# Reading a minibinder interface, residue by residue

A loop tyrosine, set between two prolines, marks this site on the target, a methylated-DNA-[protein]-cysteine S-methyltransferase DNA binding domain-containing protein.

Target sequence: MMREPTAFEQRVYDLLNRIPKGKVVTYKEMAHALDCGSAQAIGQALKRNPYAPEVPCHRVIKTDGNIGGYSGETGGAKLRKKLKLLASEGVKFDSGGSLVSQDVVYRFSDES

Starting minibinder, 63 residues: SPEERRERAEEFMSYIIREMLKEGILKPENRAELKEMRRYAEAGEEDKAREILERLKAEKRAQ

The predicted pose of the binder on its target:
Amino acid sequence: MMREPTAFEQRVYDLLNRIPKGKVVTYKEMAHALDCGSAQAIGQALKRNPYAPEVPCHRVIKTDGNIGGYSGETGGAKLRKKLKLLASEGVKFDSGGSLVSQDVVYRFSDES
Amino acid sequence: SPEERRERAEEFMSYIIREMLKEGILKPENRAELKEMRRYAEAGEEDKAREILERLKAEKRAQ
Repeated sequence: MMREPTAFEQRVYDLLNRIPKGKVVTYKEMAHALDCGSAQAIGQALKRNPYAPEVPCHRVIKTDGNIGGYSGETGGAKLRKKLKLLASEGVKFDSGGSLVSQDVVYRFSDES
Repeated sequence: SPEERRERAEEFMSYIIREMLKEGILKPENRAELKEMRRYAEAGEEDKAREILERLKAEKRAQ
């Protein structure tokens, strides 16, 4: 039923693990870091992540700054859980789901 | 302080996840152990979490 992560999923999870608490990355940044032209493939890997929140897929947001979905859902209880997790990490969104501050946007190139 | 403990636990869990990926043990059958290691880390009991990690590594190597 559940299976071991694929090589691609492992790369995604390793990258997620590098996003600091209190920061978020966009799908664009994920795609760039993975050298992957498919936001859909990244989204599927995030959706399949059974190790949340330890592997922090909640720290990925849409490229336009909107919070997006969590565990394959863009509303309801899952969205509220993502909002709660990010709020506890100091990341805030407005009522339309858009990121309030750009200071929390992280780039993997900033690690060096 | 409680905040320092949480930050240390976050750092430690990042290490645990990296180790599990490297060793090929981040997988469904070990999800309960991942949660247990997180609970130990949050309680400041990193040595107990490390014991679980090393057991998982040993089990993998025996396969």

All structures and outcomes here are computed, not measured. Each step compares a variant with the incumbent, the best design so far. Replacements are always in the binder and carry forward only where stated.

## Step 1: p.Arg18Asn

What impact does p.Arg18Asn have on predicted binding strength?

Result: It decreases sharply.

In the binder's first helix, Arg18 forms a salt bridge with target Asp14, near the like-charged target Arg18. With asparagine, no reliable complex emerges. Its shorter reach or poorer fit to a helix may be responsible.

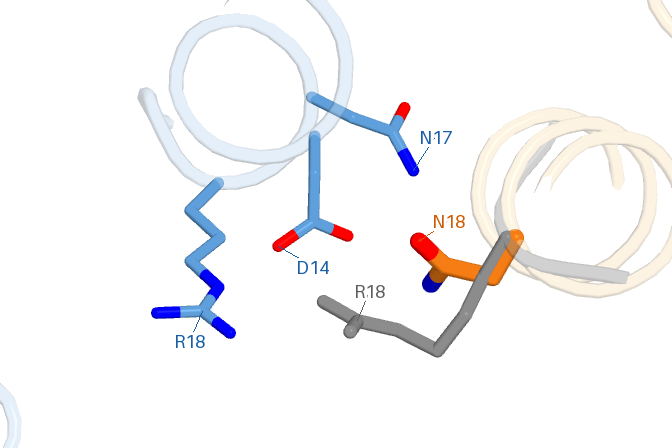
p.Arg18Asn overlaid on the incumbent's pose, with the old side chain gray, the new one orange, and target Asp14, Asn17 and Arg18 blue. The close-ups each come from a single predicted structure, whose polar contacts are dashed; the text counts only contacts that most of the models share.

## Step 2: p.Lys27Phe

Is p.Lys27Phe a gain, a loss or a wash?

Result: A large predicted loss.

Lys27, in the binder's loop, rests against target Glu4. Phenylalanine leaves the docking uncertain, perhaps because a nonpolar ring is a poor partner for an acid.

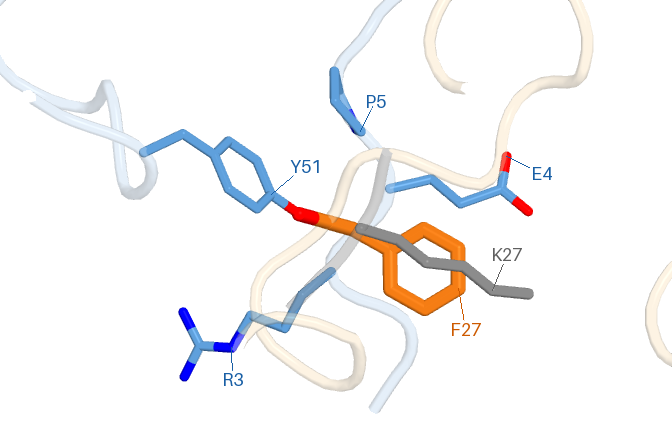
p.Lys27Phe with target Arg3, Glu4, Pro5 and Tyr51.

## Step 3: p.Pro28Glu

Does p.Pro28Glu leave predicted affinity intact?

Result: No, it drops steeply.

The binder's loop residue Pro28 lies against target Met2, Arg3 and Glu4. The variant cannot be placed reliably. Glutamate may loosen the loop and repel target Glu4.

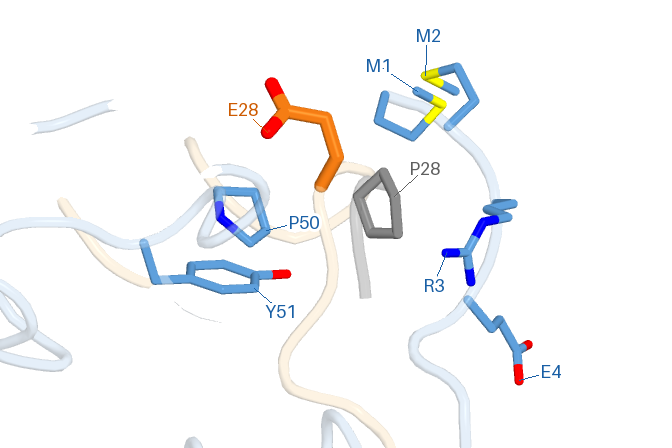
p.Pro28Glu with target Met2, Arg3, Glu4 and Tyr51.

## Step 4: p.Lys27Trp

How does p.Lys27Trp affect modelled binding?

Result: Very unfavourably.

Tryptophan replaces the lysine beside target Glu4, and no convincing complex forms. Both aromatics tried here fare badly, suggesting a preference for flexibility or positive charge.

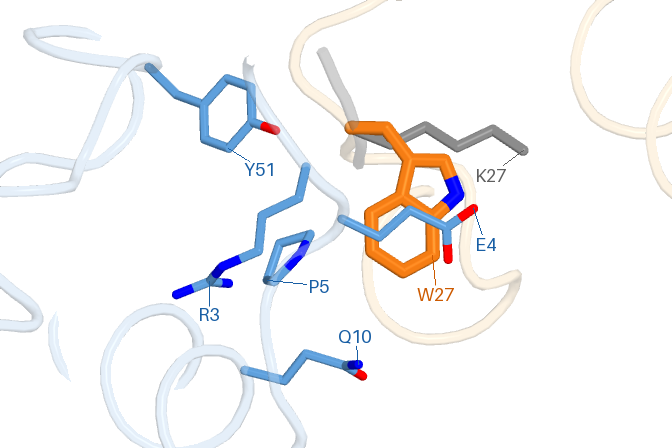
p.Lys27Trp overlaid on the incumbent's pose, with target Arg3, Glu4 and Pro5.

## Step 5: p.Ile17Val

What happens to computed binding with p.Ile17Val?

Result: It goes up greatly, and the variant becomes the incumbent.

In the binder's first helix, Ile17 touches target Asn17 and Val55. Valine, one carbon smaller, keeps both and adds target Glu54, possibly by letting the helix settle closer. Binder Arg31 gains contact with target Tyr51. Binder Arg18 loses its salt bridge to target Asp14, so that bridge alone is unlikely to explain step 1.

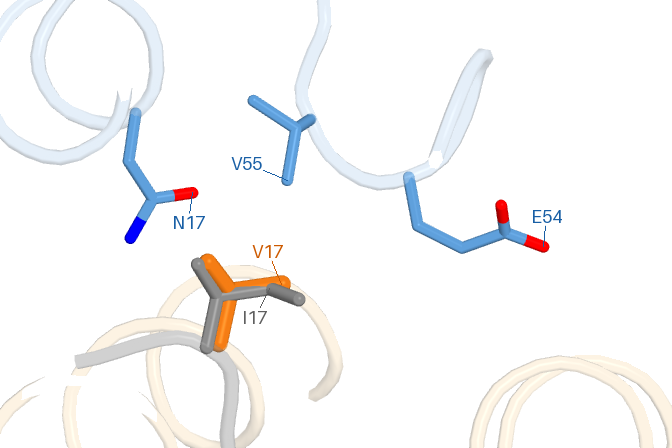
p.Ile17Val with target Asn17, Glu54 and Val55.

## Step 6: p.Leu26Ala/p.Arg31Leu

What impact does p.Leu26Ala/p.Arg31Leu have on expected binding strength?

Result: It decreases greatly.

Leu26 in the binder's loop meets target Tyr51. Arg31, in its second helix, touches target Met2 and Tyr51 and hydrogen-bonds to the backbone of target Pro50. The variant has no dependable placement. Alanine offers less surface and leucine's side chain cannot hydrogen-bond, so either replacement could be responsible.

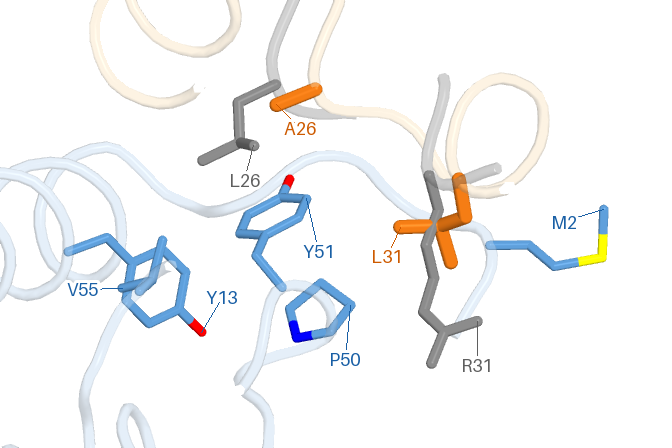
p.Leu26Ala/p.Arg31Leu with target Met2, Pro50 and Tyr51.

## Step 7: p.Arg6His

A quick check on p.Arg6His: gain, loss or wash?

Result: A predicted loss.

Arg6, in the binder's first helix, only grazes target Lys21. Histidine sits against that lysine, but binder Ser14 loses a hydrogen bond to the backbone of target Asn17. Whether this trade causes the decline is unclear.

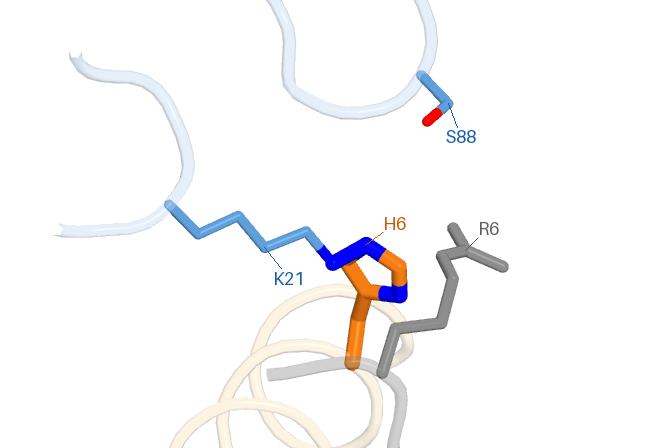
p.Arg6His with target Lys21 and Ser88.

## Step 8: p.Leu26Phe

Does p.Leu26Phe preserve computed affinity?

Result: No, it falls sharply.

Leucine's contact with target Tyr51 gives way to an uncertain complex. Aromatic rings can stack, but this space may not accommodate a larger, flat side chain.

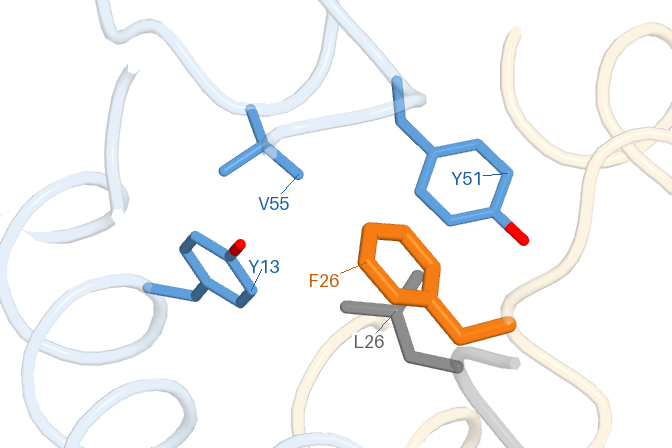
p.Leu26Phe with target Tyr13, Tyr51 and Val55.

## Step 9: p.Leu26Thr

What is the effect of p.Leu26Thr?

Result: Unfavourable, as predicted binding suffers badly.

The variant does not dock convincingly. Shorter and more polar than leucine, threonine probably covers the ring of target Tyr51 less well.

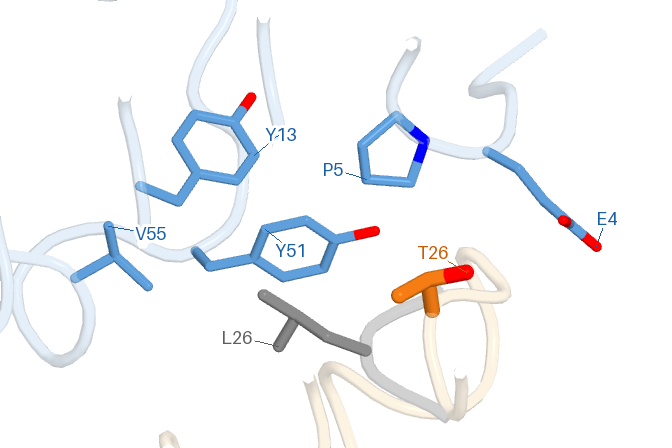
p.Leu26Thr overlaid on the incumbent's pose, with target Tyr13, Tyr51 and Val55.

## Step 10: p.Leu26Tyr

What happens to modelled binding with p.Leu26Tyr?

Result: It goes down steeply.

With tyrosine replacing the leucine against target Tyr51, the binder's position is unresolved. As with phenylalanine, shape is a plausible cause, and the added hydroxyl brings no rescue.

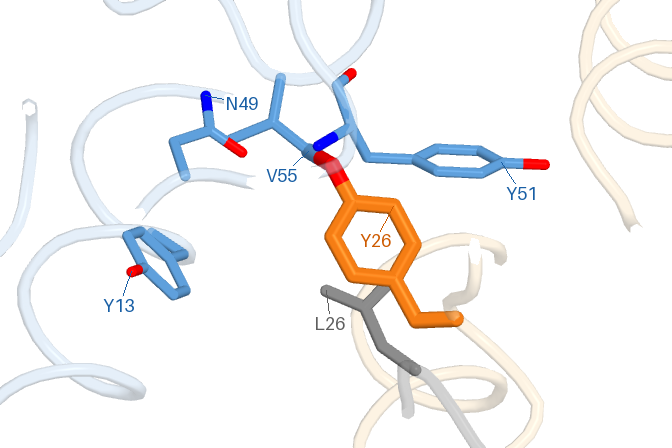
p.Leu26Tyr with target Tyr13, Asn49, Tyr51 and Val55.

## Step 11: p.Arg6Glu/p.Ser14Arg

What impact does p.Arg6Glu/p.Ser14Arg have on predicted binding strength?

Result: It increases, and both replacements carry forward.

Binder Glu6, like the arginine before it, only brushes target Lys21, though the charges are now complementary. Further along the first helix, binder Arg14 keeps serine's backbone hydrogen bond to target Asn17 and trades the other hydrogen bonds for packing against that residue. It also approaches the like-charged target Arg59. Neither replacement can be credited alone.

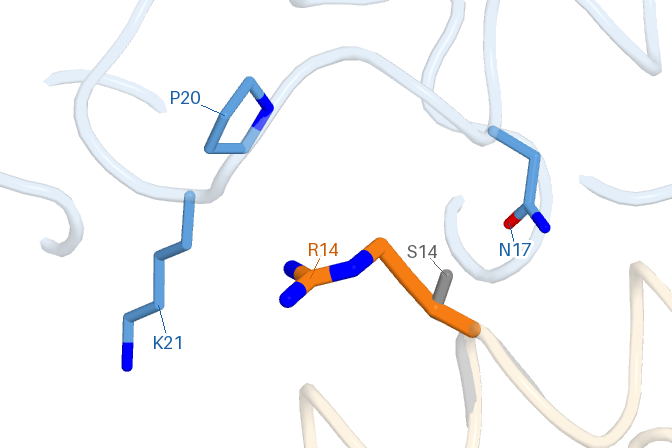
p.Ser14Arg with target Asn17, Pro20 and Lys21.

## Step 12: p.Phe12Leu

Is p.Phe12Leu a gain, a loss or a wash?

Result: A predicted gain, giving a new incumbent.

Neither side chain at this first-helix position holds a steady contact with the target. Nearby, binder Met13 now meets target Glu54, while binder Arg14 stops packing against target Asn17. The benefit may be indirect, through a shift in how the helix sits.

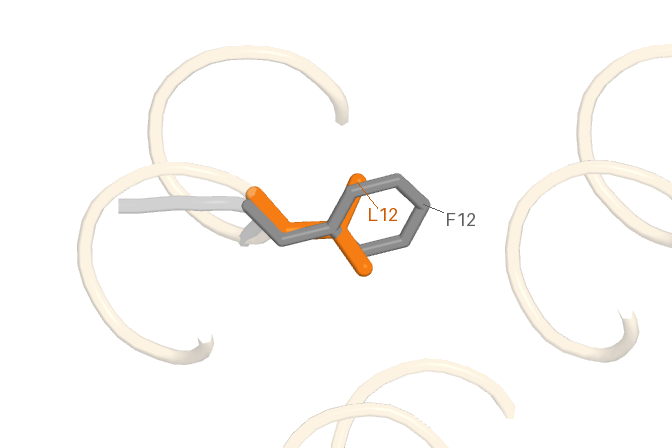
p.Phe12Leu, with no target residue near enough to show.

## Step 13: p.Glu10Phe/p.Arg14His

Does p.Glu10Phe/p.Arg14His leave expected affinity intact?

Result: No, it drops greatly.

On the binder's first helix, Glu10 touches target Lys21 and forms a salt bridge with target Arg59. Binder Arg14 hydrogen-bonds with target Asn17 and Arg18 and leans on the latter. The variant yields no trustworthy complex. Phenylalanine removes a complementary charge and histidine shortens the reach, but their effects cannot be separated.

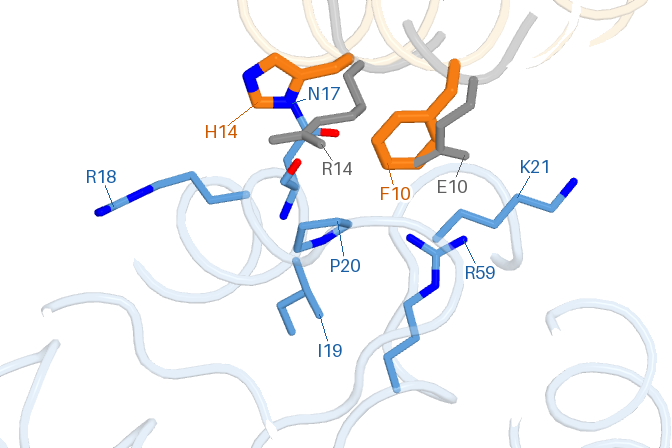
p.Glu10Phe/p.Arg14His with target Asn17, Arg18, Lys21 and Arg59.

## Step 14: p.Leu26Thr/p.Pro28Leu

How does p.Leu26Thr/p.Pro28Leu affect computed binding?

Result: Very unfavourably.

The binder's loop gives up both the leucine on target Tyr51 and the proline against target Met2, Arg3 and Glu4, and docking becomes uncertain. Threonine alone is already damaging, so this says little about leucine at binder position 28.

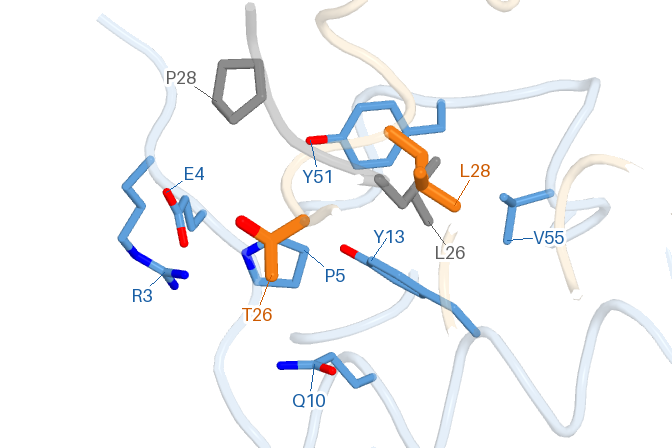
p.Leu26Thr/p.Pro28Leu overlaid on the incumbent's pose, with target Arg3, Glu4, Tyr13 and Tyr51.

## Step 15: p.Leu34Phe

What happens to predicted binding with p.Leu34Phe?

Result: It goes down sharply.

Leu34, in the binder's second helix, nestles against target Tyr51 and Glu54. Phenylalanine gives no reliable arrangement, suggesting that hydrophobicity without a matching shape is not enough.

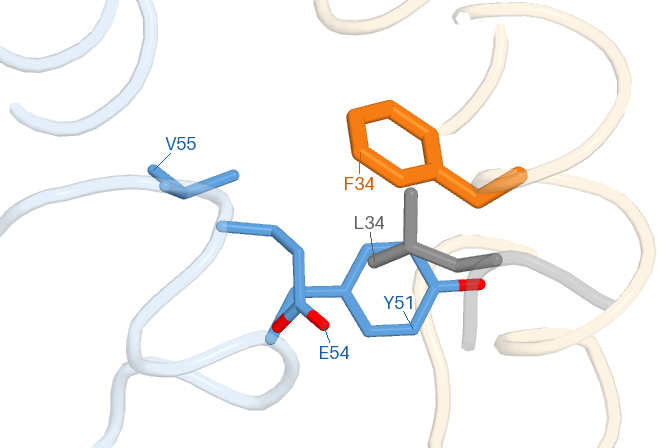
p.Leu34Phe with target Tyr51, Glu54 and Val55.

## Step 16: p.Val17Ala

What impact does p.Val17Ala have on modelled binding strength?

Result: It decreases greatly.

Binder Val17 fits against target Asn17 and Val55, whereas the alanine variant cannot be placed with confidence. The position seems to have an optimal size, with isoleucine too large and alanine too small.

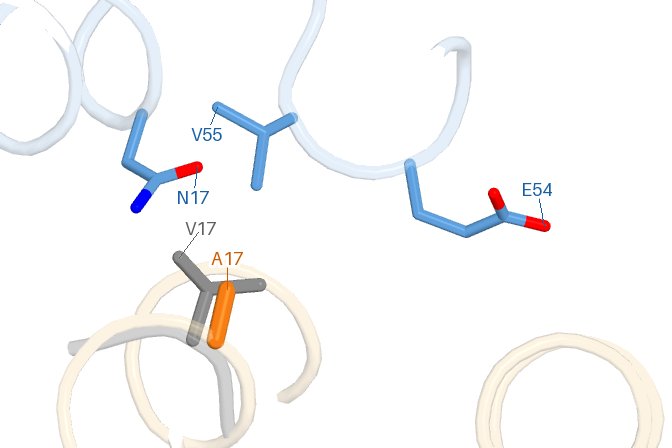
p.Val17Ala with target Asn17, Glu54 and Val55.

## Step 17: p.Leu26Tyr

On the current incumbent, is p.Leu26Tyr a gain, a loss or a wash?

Result: A large predicted loss.

Binder Leu26 still rests on target Tyr51, and tyrosine again leaves the complex unresolved. The first-helix replacements adopted since step 10 apparently make the loop no more tolerant of it.

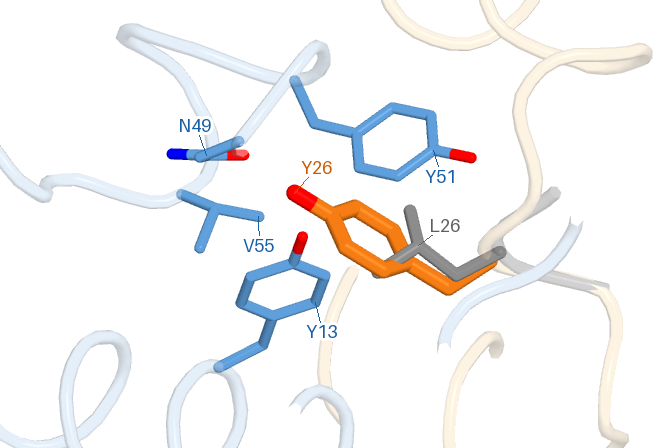
p.Leu26Tyr overlaid on the incumbent's pose, with target Tyr13, Asn49, Tyr51 and Val55.

## Step 18: p.Leu34Asn

Does p.Leu34Asn preserve predicted affinity?

Result: No, it falls steeply.

Asparagine branches like leucine but is polar, and probably cannot supply the same nonpolar surface against target Tyr51 and Glu54. No convincing docking remains. With step 15, this suggests that both shape and hydrophobicity matter.

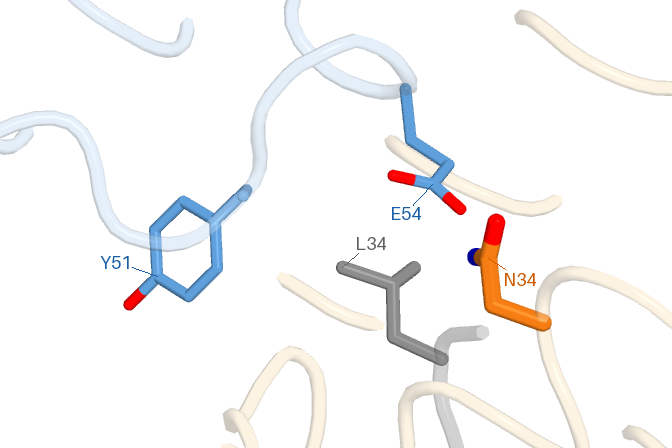
p.Leu34Asn with target Tyr51 and Glu54.

## The best design

The incumbent from step 12, p.Arg6Glu/p.Phe12Leu/p.Ser14Arg/p.Ile17Val, is best overall. It ranks far above the start, and its interface is predicted with confidence.

Final sequence: SPEEREERAEELMRYIVREMLKEGILKPENRAELKEMRRYAEAGEEDKAREILERLKAEKRAQ

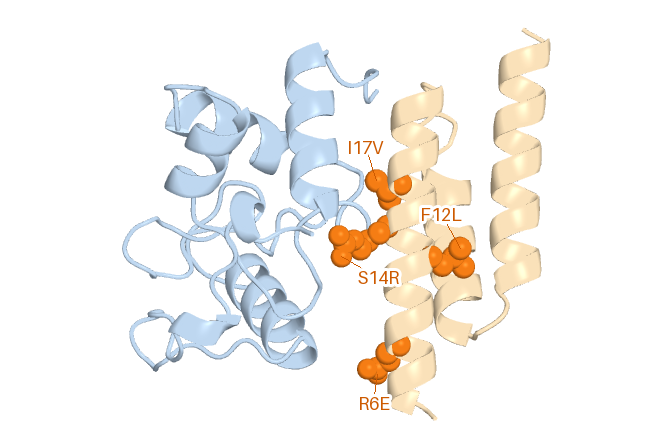
The final complex, with the target pale blue, the binder pale orange and side chains that differ from the start as orange spheres.

## What this target wants

The predictions favour closely fitted aliphatic side chains at the centre: binder Leu26 and Leu34 against target Tyr51, and binder Val17 against target Asn17 and Val55. Along the target's N-terminal stretch, they favour binder Lys27 and Pro28.

Polar contacts surround this centre. In the final model, binder Glu6 and Glu10 form salt bridges with target Lys21 and Arg59 respectively, while binder Arg14 and Arg31 hydrogen-bond to the target's backbone. None of these four residues is tested in isolation. Binder Lys35 and Arg38 pair with target Glu54, and binder Leu21 lies on target Gln10, Tyr13 and Asp14, though these positions are never varied.

The predictions also prefer leucine to phenylalanine at binder position 12 and arginine to asparagine at 18, although neither holds a steady target contact in the final model. They argue against aromatics at binder positions 26, 27 and 34, smaller or polar residues at 26 and 34, alanine at 17 and glutamate at 28.